Changing a minibinder against an enoyl-CoA hydratase/isomerase family protein

The target is an enoyl-CoA hydratase/isomerase family protein from Actinomycetota.

Target sequence: MPLVRTEDRGAVRHVVMNRPEKRNALSDELVTGLGEAFEAAAAEDSVRVLVLRGEGPMFSSGMDLSELKALSENPSPLRAFRRPLLGVYNLLEEMTKPTIAQIHGACLGGAMELALAADLRVMAEDSMAGIMEVRVGLIPDLGGCSRLPAVVGVGRAKELIMTGRPIDAREAHRIGFANRIGGEETVEALCDELLSCAPQAVGLAKRVIDAAAKPALALTLEQEVTAQEQLAASADFAEGARAFLDKRPPEFAGR

Starting binder sequence: MTLREYFRGHPSNRRAIGKIVRDYAKMGAEDVYLDFLILLAYLPGVERDERERREVYEEILREPD

The predicted pose of the binder on its target:
Amino acid sequence: MPLVRTEDRGAVRHVVMNRPEKRNALSDELVTGLGEAFEAAAAEDSVRVLVLRGEGPMFSSGMDLSELKALSENPSPLRAFRRPLLGVYNLLEEMTKPTIAQIHGACLGGAMELALAADLRVMAEDSMAGIMEVRVGLIPDLGGCSRLPAVVGVGRAKELIMTGRPIDAREAHRIGFANRIGGEETVEALCDELLSCAPQAVGLAKRVIDAAAKPALALTLEQEVTAQEQLAASADFAEGARAFLDKRPPEFAGR
Amino acid sequence: MTLREYFRGHPSNRRAIGKIVRDYAKMGAEDVYLDFLILLAYLPGVERDERERREVYEEILREPD
């Protein structure tokens, strides 16, 4: 079974993460498949709206456990590994077609960052999202620090990122992370609203809004990777990663 | 704080985690308890009492959706 599958519902293309037995963890192969699906949707004239969702009990847990272990053992190639992943996330933001993350279950770490790269987020009623990288000694380096402030405001972004605490659907909607609370029917209604609009106007409006809200995005994405390079080499990350894998609390020394 | 204290103060998070765990159990996932522990790692300041975790896990599995 492919790690990413697509299905069309009229002019709406659903891109479905299909690694449910591994919580749709964002392995290199899965993210590469997402990039291919995003490029195909952007190029296909019959596709007007993209919906990103996950198969199984949750949207995605974020980083693959094997990737966390590999990074803790050898942090040196981080920037080279991040460049293609950032490229895939940027495809979702930069395409002129509107994009919706349909979030159910849990949307965690790099998955919350992926959802931030979509234009709109719809969260199921009993769902949750979180960016907990600081609790293992890292930061969100796939655009969390760069994208979250424009969505929820600087103060809320700092709290969520600096504490790593999760938010539920109700809080997510209240602070602006989730545009709607609901499931498939809510996503269909939002798609119908978008489909009733002139596609060129929607795409150009999207581009202007993003430029106004995130004029320094390219710079701050680079700053995230630079900060992560330093953190990935730290003793605290080595401890945080080991504690996570050993299912015990970490003991951070601040270096 | 204890896991039960956290869930008492965050009932929406308990419902979200509970539904995920029960859905994994229904699909016959290989290690649903590991899935539970991964989700618990996102809860800040929660103590790692293995007996309590097992008890809460078993309670969740018995609950209807």

All structures and binding effects here are predicted by computation, and none is measured in an experiment.

1. What does A16L + I17E do to the starting binder, the first baseline? Result: a large predicted loss. In the binder's second helix, A16 lies against target S127 and M128, and I17 also meets M128. Leucine reaches further, to target G105 and D126, but glutamate finds no lasting partner, and binder S12 loses its hydrogen bond to target D168. Crowding at 16 or a charge replacing a nonpolar contact at 17 could be responsible. The baseline stays.

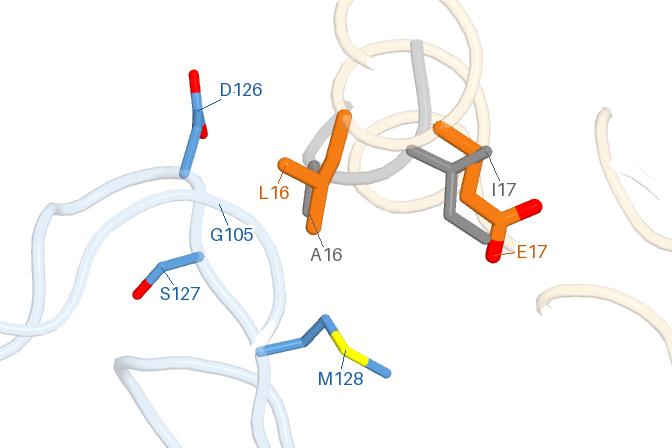
A16L + I17E, with old side chains in gray, new ones in orange, and target G105, D126, S127 and M128 in blue. These views use one predicted model apiece and draw its polar contacts as dashes; a bond that most other predictions lack is treated as absent in the text.

2. How does N13K + Y42W compare with the baseline? Result: predicted affinity falls. Binder Y42, in the third helix, rests on target L108 and M132 and hydrogen-bonds through its backbone to target R135. Tryptophan gives these up and only grazes target P166, while binder position 13 makes little contact before or after. The larger ring may fit poorly, although the lysine could share the blame. Neither change is kept.

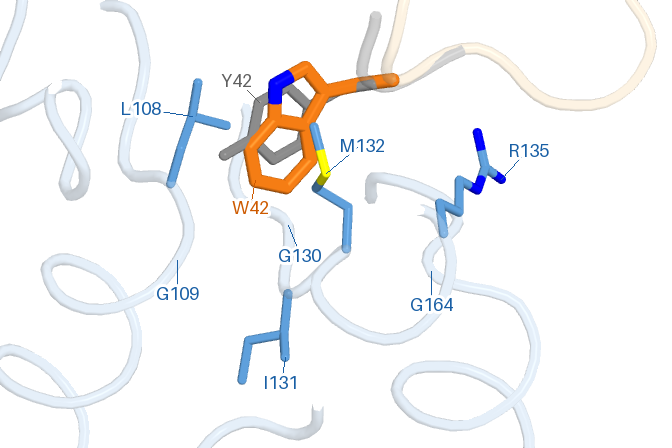
Y42W beside target L108, M132, R135 and their neighbors.

3. What follows from I17F + Y24L, both in the binder's second helix? Result: the candidate scores far below the baseline. Phenylalanine touches target M128, as isoleucine does. Leucine keeps the tyrosine's contacts with target R23 and P57, but loses target M58 and the hydrogen bond to the backbone of target P20. Binder A16 also parts from target S127. This pair alone cannot show which change matters more, and it is set aside.

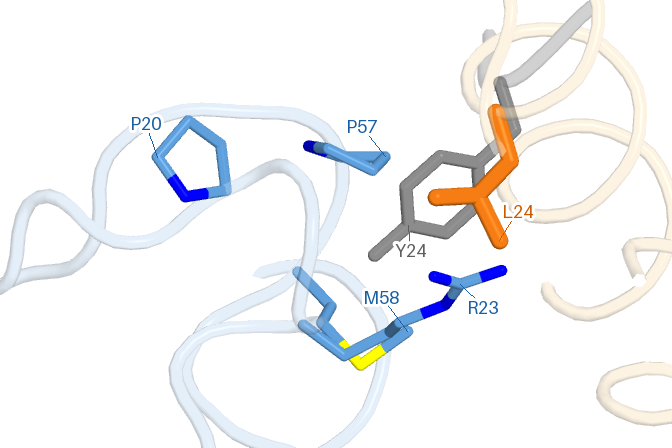
Y24L with target P20, R23, P57 and M58.

4. Is I20S expected to help or hurt? Result: it is expected to hurt greatly. Binder I20, in the second helix, covers target G105 and A106, whereas serine leaves them and merely brushes target P57 and M58. Glycine and alanine offer a surface that a nonpolar side chain can approach closely, and serine is probably too short and polar to use it. I20 stays.

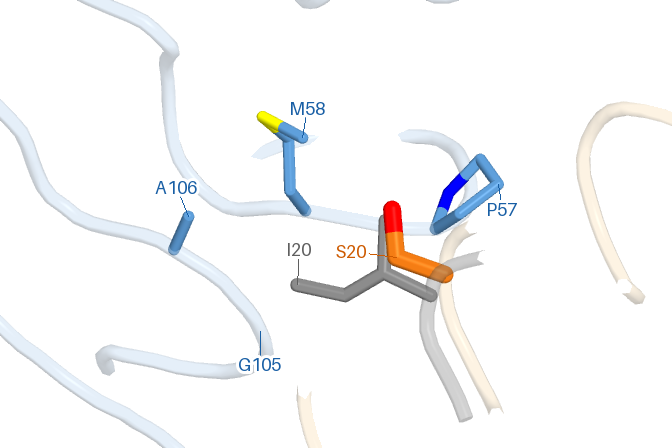
I20S among target P57, M58, G105 and A106.

5. What happens with S12G, earlier in the same helix? Result: predicted affinity rises. Binder S12 touches target D168 and hydrogen-bonds to it, while glycine hardly reaches it. Neighboring binder N13 now bonds to the backbone of D168, though binder R48 loses its bond to the backbone of target R248. Removing the serine side chain may let this part of the helix settle better against the target loop. S12G enters the baseline.

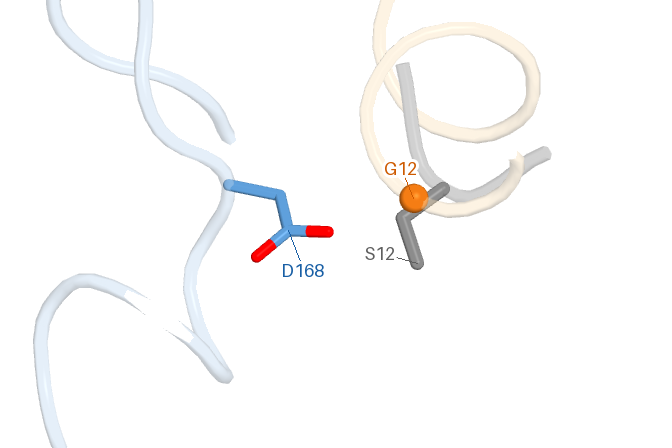
S12G next to target D168.

6. How does N13I fare at the adjacent position? Result: it is predicted to boost binding. The asparagine's hydrogen bond to the backbone of target D168 gives way to isoleucine contacts along target M128, P166, I167 and D168. Binder I38 also regains contact with target R23. Covering this largely nonpolar patch seems to be worth more than the polar bond it replaces. The baseline now carries S12G + N13I.

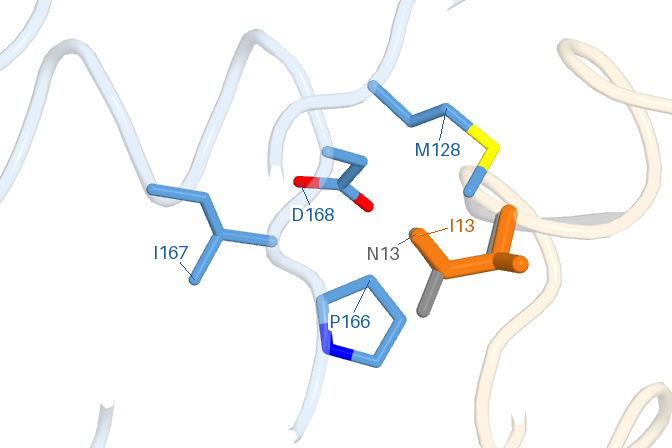
N13I with target M128, P166, I167 and D168.

7. What is the effect of L43Q, in the loop after the binder's third helix? Result: a predicted loss. Binder L43 hydrogen-bonds through its backbone to target R135. Glutamine touches target P166, but that bond disappears, as does the one from the backbone of binder A41 to R135. Since glutamine has the same backbone groups, leucine probably matters by holding the loop in a suitable shape. The change is dropped.

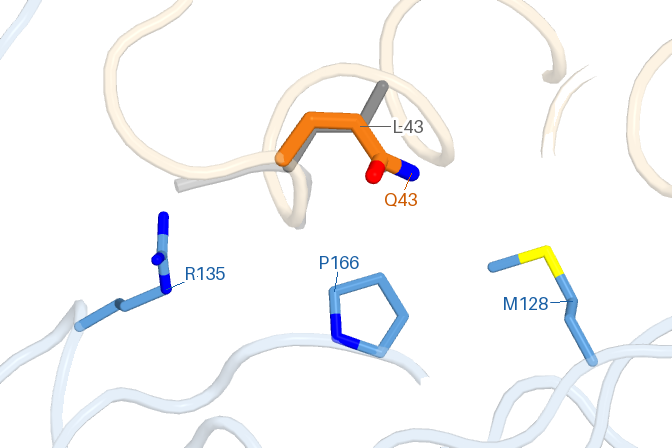
L43Q near target M128, R135 and P166.

8. Where does A16N stand against the baseline? Result: it scores far below. Asparagine keeps the alanine's contacts with target S127 and M128 and adds hydrogen bonds to the backbone of target G105 and D126. However, binder I13 loses target I167, and binder L43 loses its backbone bond to target R135. The added bonds may not repay the cost of fitting a larger, polar group into a tight space. A16 remains.

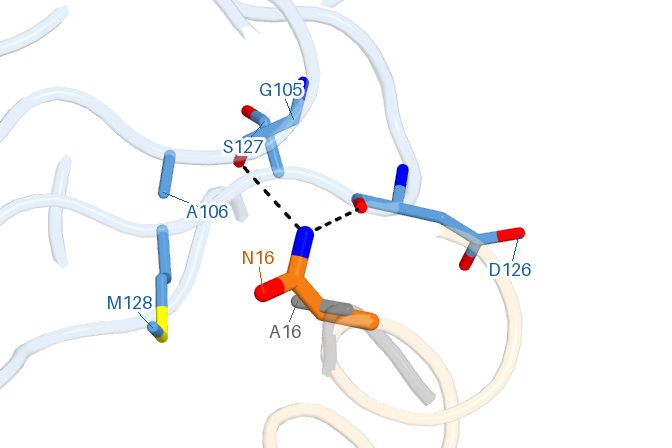
A16N with target G105, A106, D126, S127 and M128.

9. What does R48I do, further along the binder chain? Result: predicted affinity is about unchanged. Arginine and isoleucine at this loop position both lie against target R248 and P249. The contact seems to need only some hydrocarbon surface, which either side chain supplies, with little role for the charge. The baseline keeps R48.

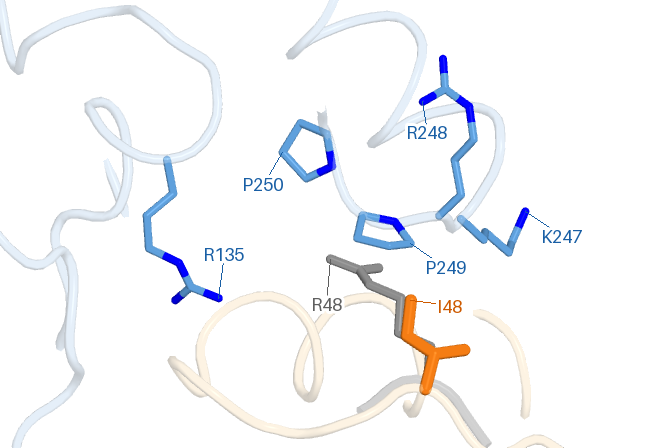
R48I beside target R135, K247, R248, P249 and P250.

10. How does the second helix respond to A16S + I20E? Result: predicted affinity falls steeply. Serine retains the contacts with target S127 and M128 and bonds to the backbone of target D126. Glutamate abandons target G105 and A106 for M58, and binder L43 loses its bond to target R135. The resemblance to I20S suggests that uncovering G105 and A106 is costly, though A16S may contribute. Neither change is carried forward.

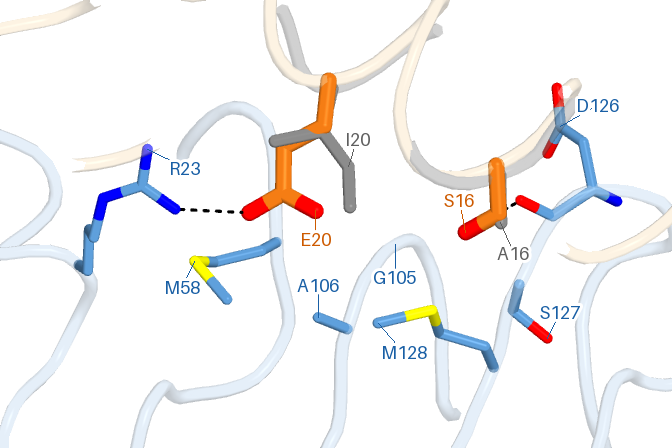
A16S + I20E with target M58, G105, A106, D126, S127 and M128.

11. What does Y24L do by itself? Result: the candidate scores about level with the baseline. Leucine again holds target R23 and P57 while giving up target M58 and the bond to the backbone of P20. New contacts, including a backbone hydrogen bond from binder E30 to target R23, may compensate. This points to I17F as the likelier cause of the predicted loss in candidate 3, although the baseline differs. Y24 is retained.

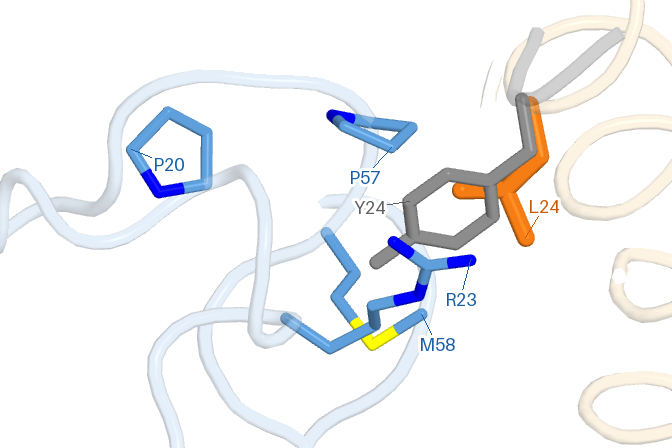
Y24L alongside target P20, R23, P57 and M58.

12. What comes of D35Q + A41G, in the binder's third helix? Result: little predicted difference. The salt bridge from binder D35 to target R23 becomes a glutamine hydrogen bond. Glycine loses the alanine's contact with target F244 but preserves the backbone bond to target R135. A neutral polar partner may be enough for R23, and the alanine methyl looks dispensable, though opposing effects could cancel. The baseline is unchanged.

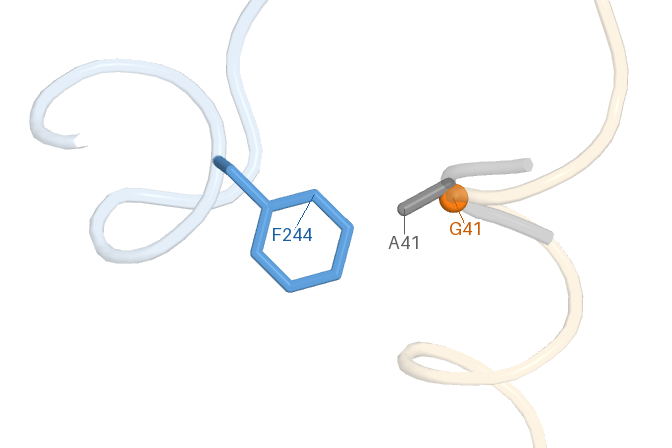
A41G next to target F244.

13. Does L43K raise or lower predicted affinity? Result: it is predicted to diminish binding sharply. In place of the leucine's backbone bond to target R135, lysine brings a positive charge close to that positive arginine. The binder shifts on the target: its A41 loses the bond to R135, its Y42 leaves target L108, and its F36 meets target M58 and A106. Repulsion plausibly explains why lysine fares worse than neutral glutamine does here. L43 stays.

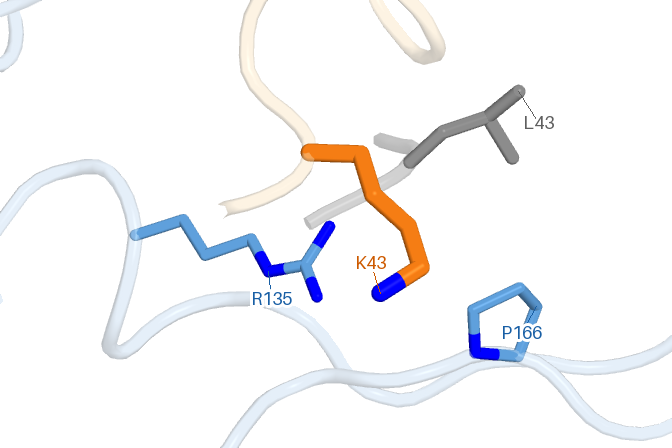
L43K with target R135 and P166.

14. How does L34E + I38F perform in the third helix? Result: a predicted gain. Binder L34 scarcely reaches target K247, whereas glutamate forms a salt bridge with it. Phenylalanine keeps the isoleucine's contact with target R23 and extends to target S61 and F244, while binder Y24 parts from R23. Charge pairing and the broader aromatic surface could each help, but neither is tested alone. Both changes join the baseline.

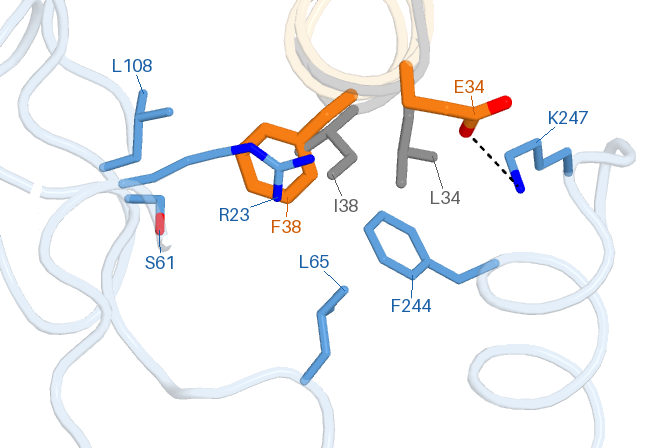
L34E + I38F among target R23, S61, L65, L108, F244 and K247.

15. What does A16K do to this baseline? Result: it is expected to hurt badly. Lysine trades the alanine's contact with target M128 for contacts with target D126 and D168, while binder I13 comes away from target P166, I167 and D168. Nearby acidic residues might seem to suit a lysine, but its length probably disrupts the close fit of the second helix. The alanine is kept.

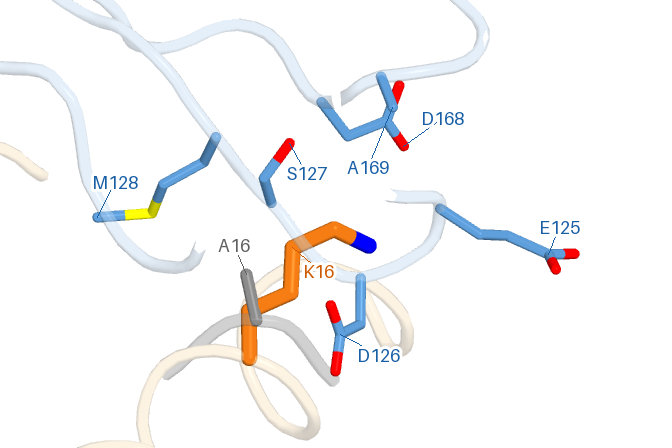
A16K near target E125, D126, S127, M128, D168 and A169.

16. How does A41W compare with the baseline? Result: predicted affinity holds roughly steady. Tryptophan preserves the alanine's backbone bond to target R135 and adds contacts with target M132, R135, V136 and F244. Binder R48 also bonds to the backbone of target K247. The contacts do not explain why no gain follows, and the change is not adopted.

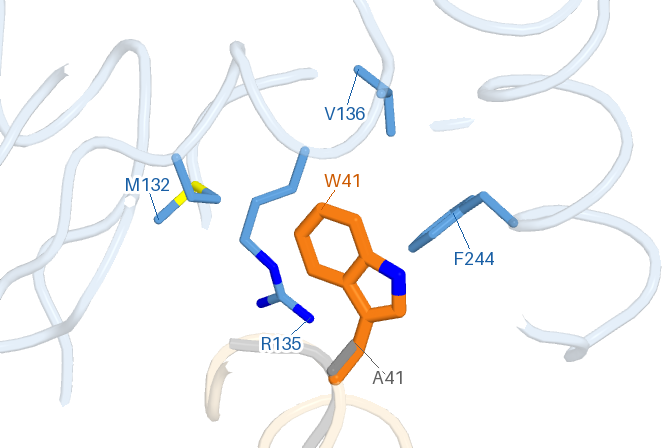
A41W with target M132, R135, V136 and F244.

The best design overall is candidate 14, which carries S12G + N13I + L34E + I38F. It scores far above the starting binder, and its interface is predicted with confidence.

Final binder sequence: MTLREYFRGHPGIRRAIGKIVRDYAKMGAEDVYEDFLFLLAYLPGVERDERERREVYEEILREPD

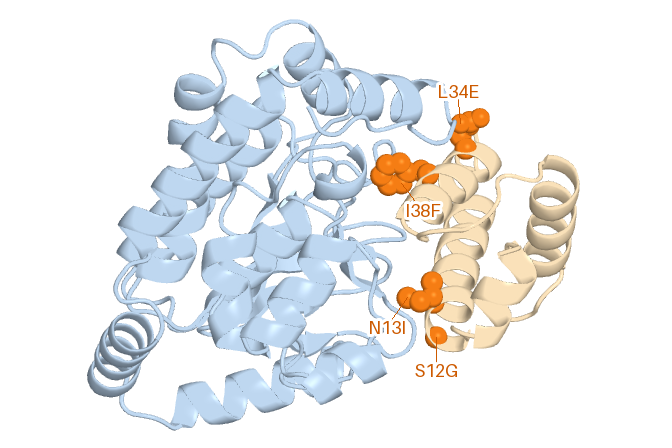
The whole final complex, with the target in pale blue, the binder in pale orange and the side chains that differ from the start as orange spheres.

Against this target, the predictions favor a close, mostly nonpolar fit along the binder's second helix. That means glycine over serine at 12, isoleucine at 13 against target P166 to D168, a small alanine at 16 against target S127 and M128, and isoleucine at 20 over target G105 and A106. Isoleucine at 17, beside target M128, also looks worth keeping, though the evidence comes from paired changes.

In the binder's third helix and the following loop, they favor glutamate at 34 facing target K247 together with phenylalanine at 38 reaching target F244. Leucine is preferred at 43, where the binder's backbone bonds to target R135, and probably tyrosine at 42 against target L108 and M132. Binder positions 24, 35, 41 and 48 appear more tolerant. The predictions argue against larger polar or charged side chains at binder position 16, small polar or acidic ones at 20, and polar or especially positive ones at 43, even when such changes create new contacts.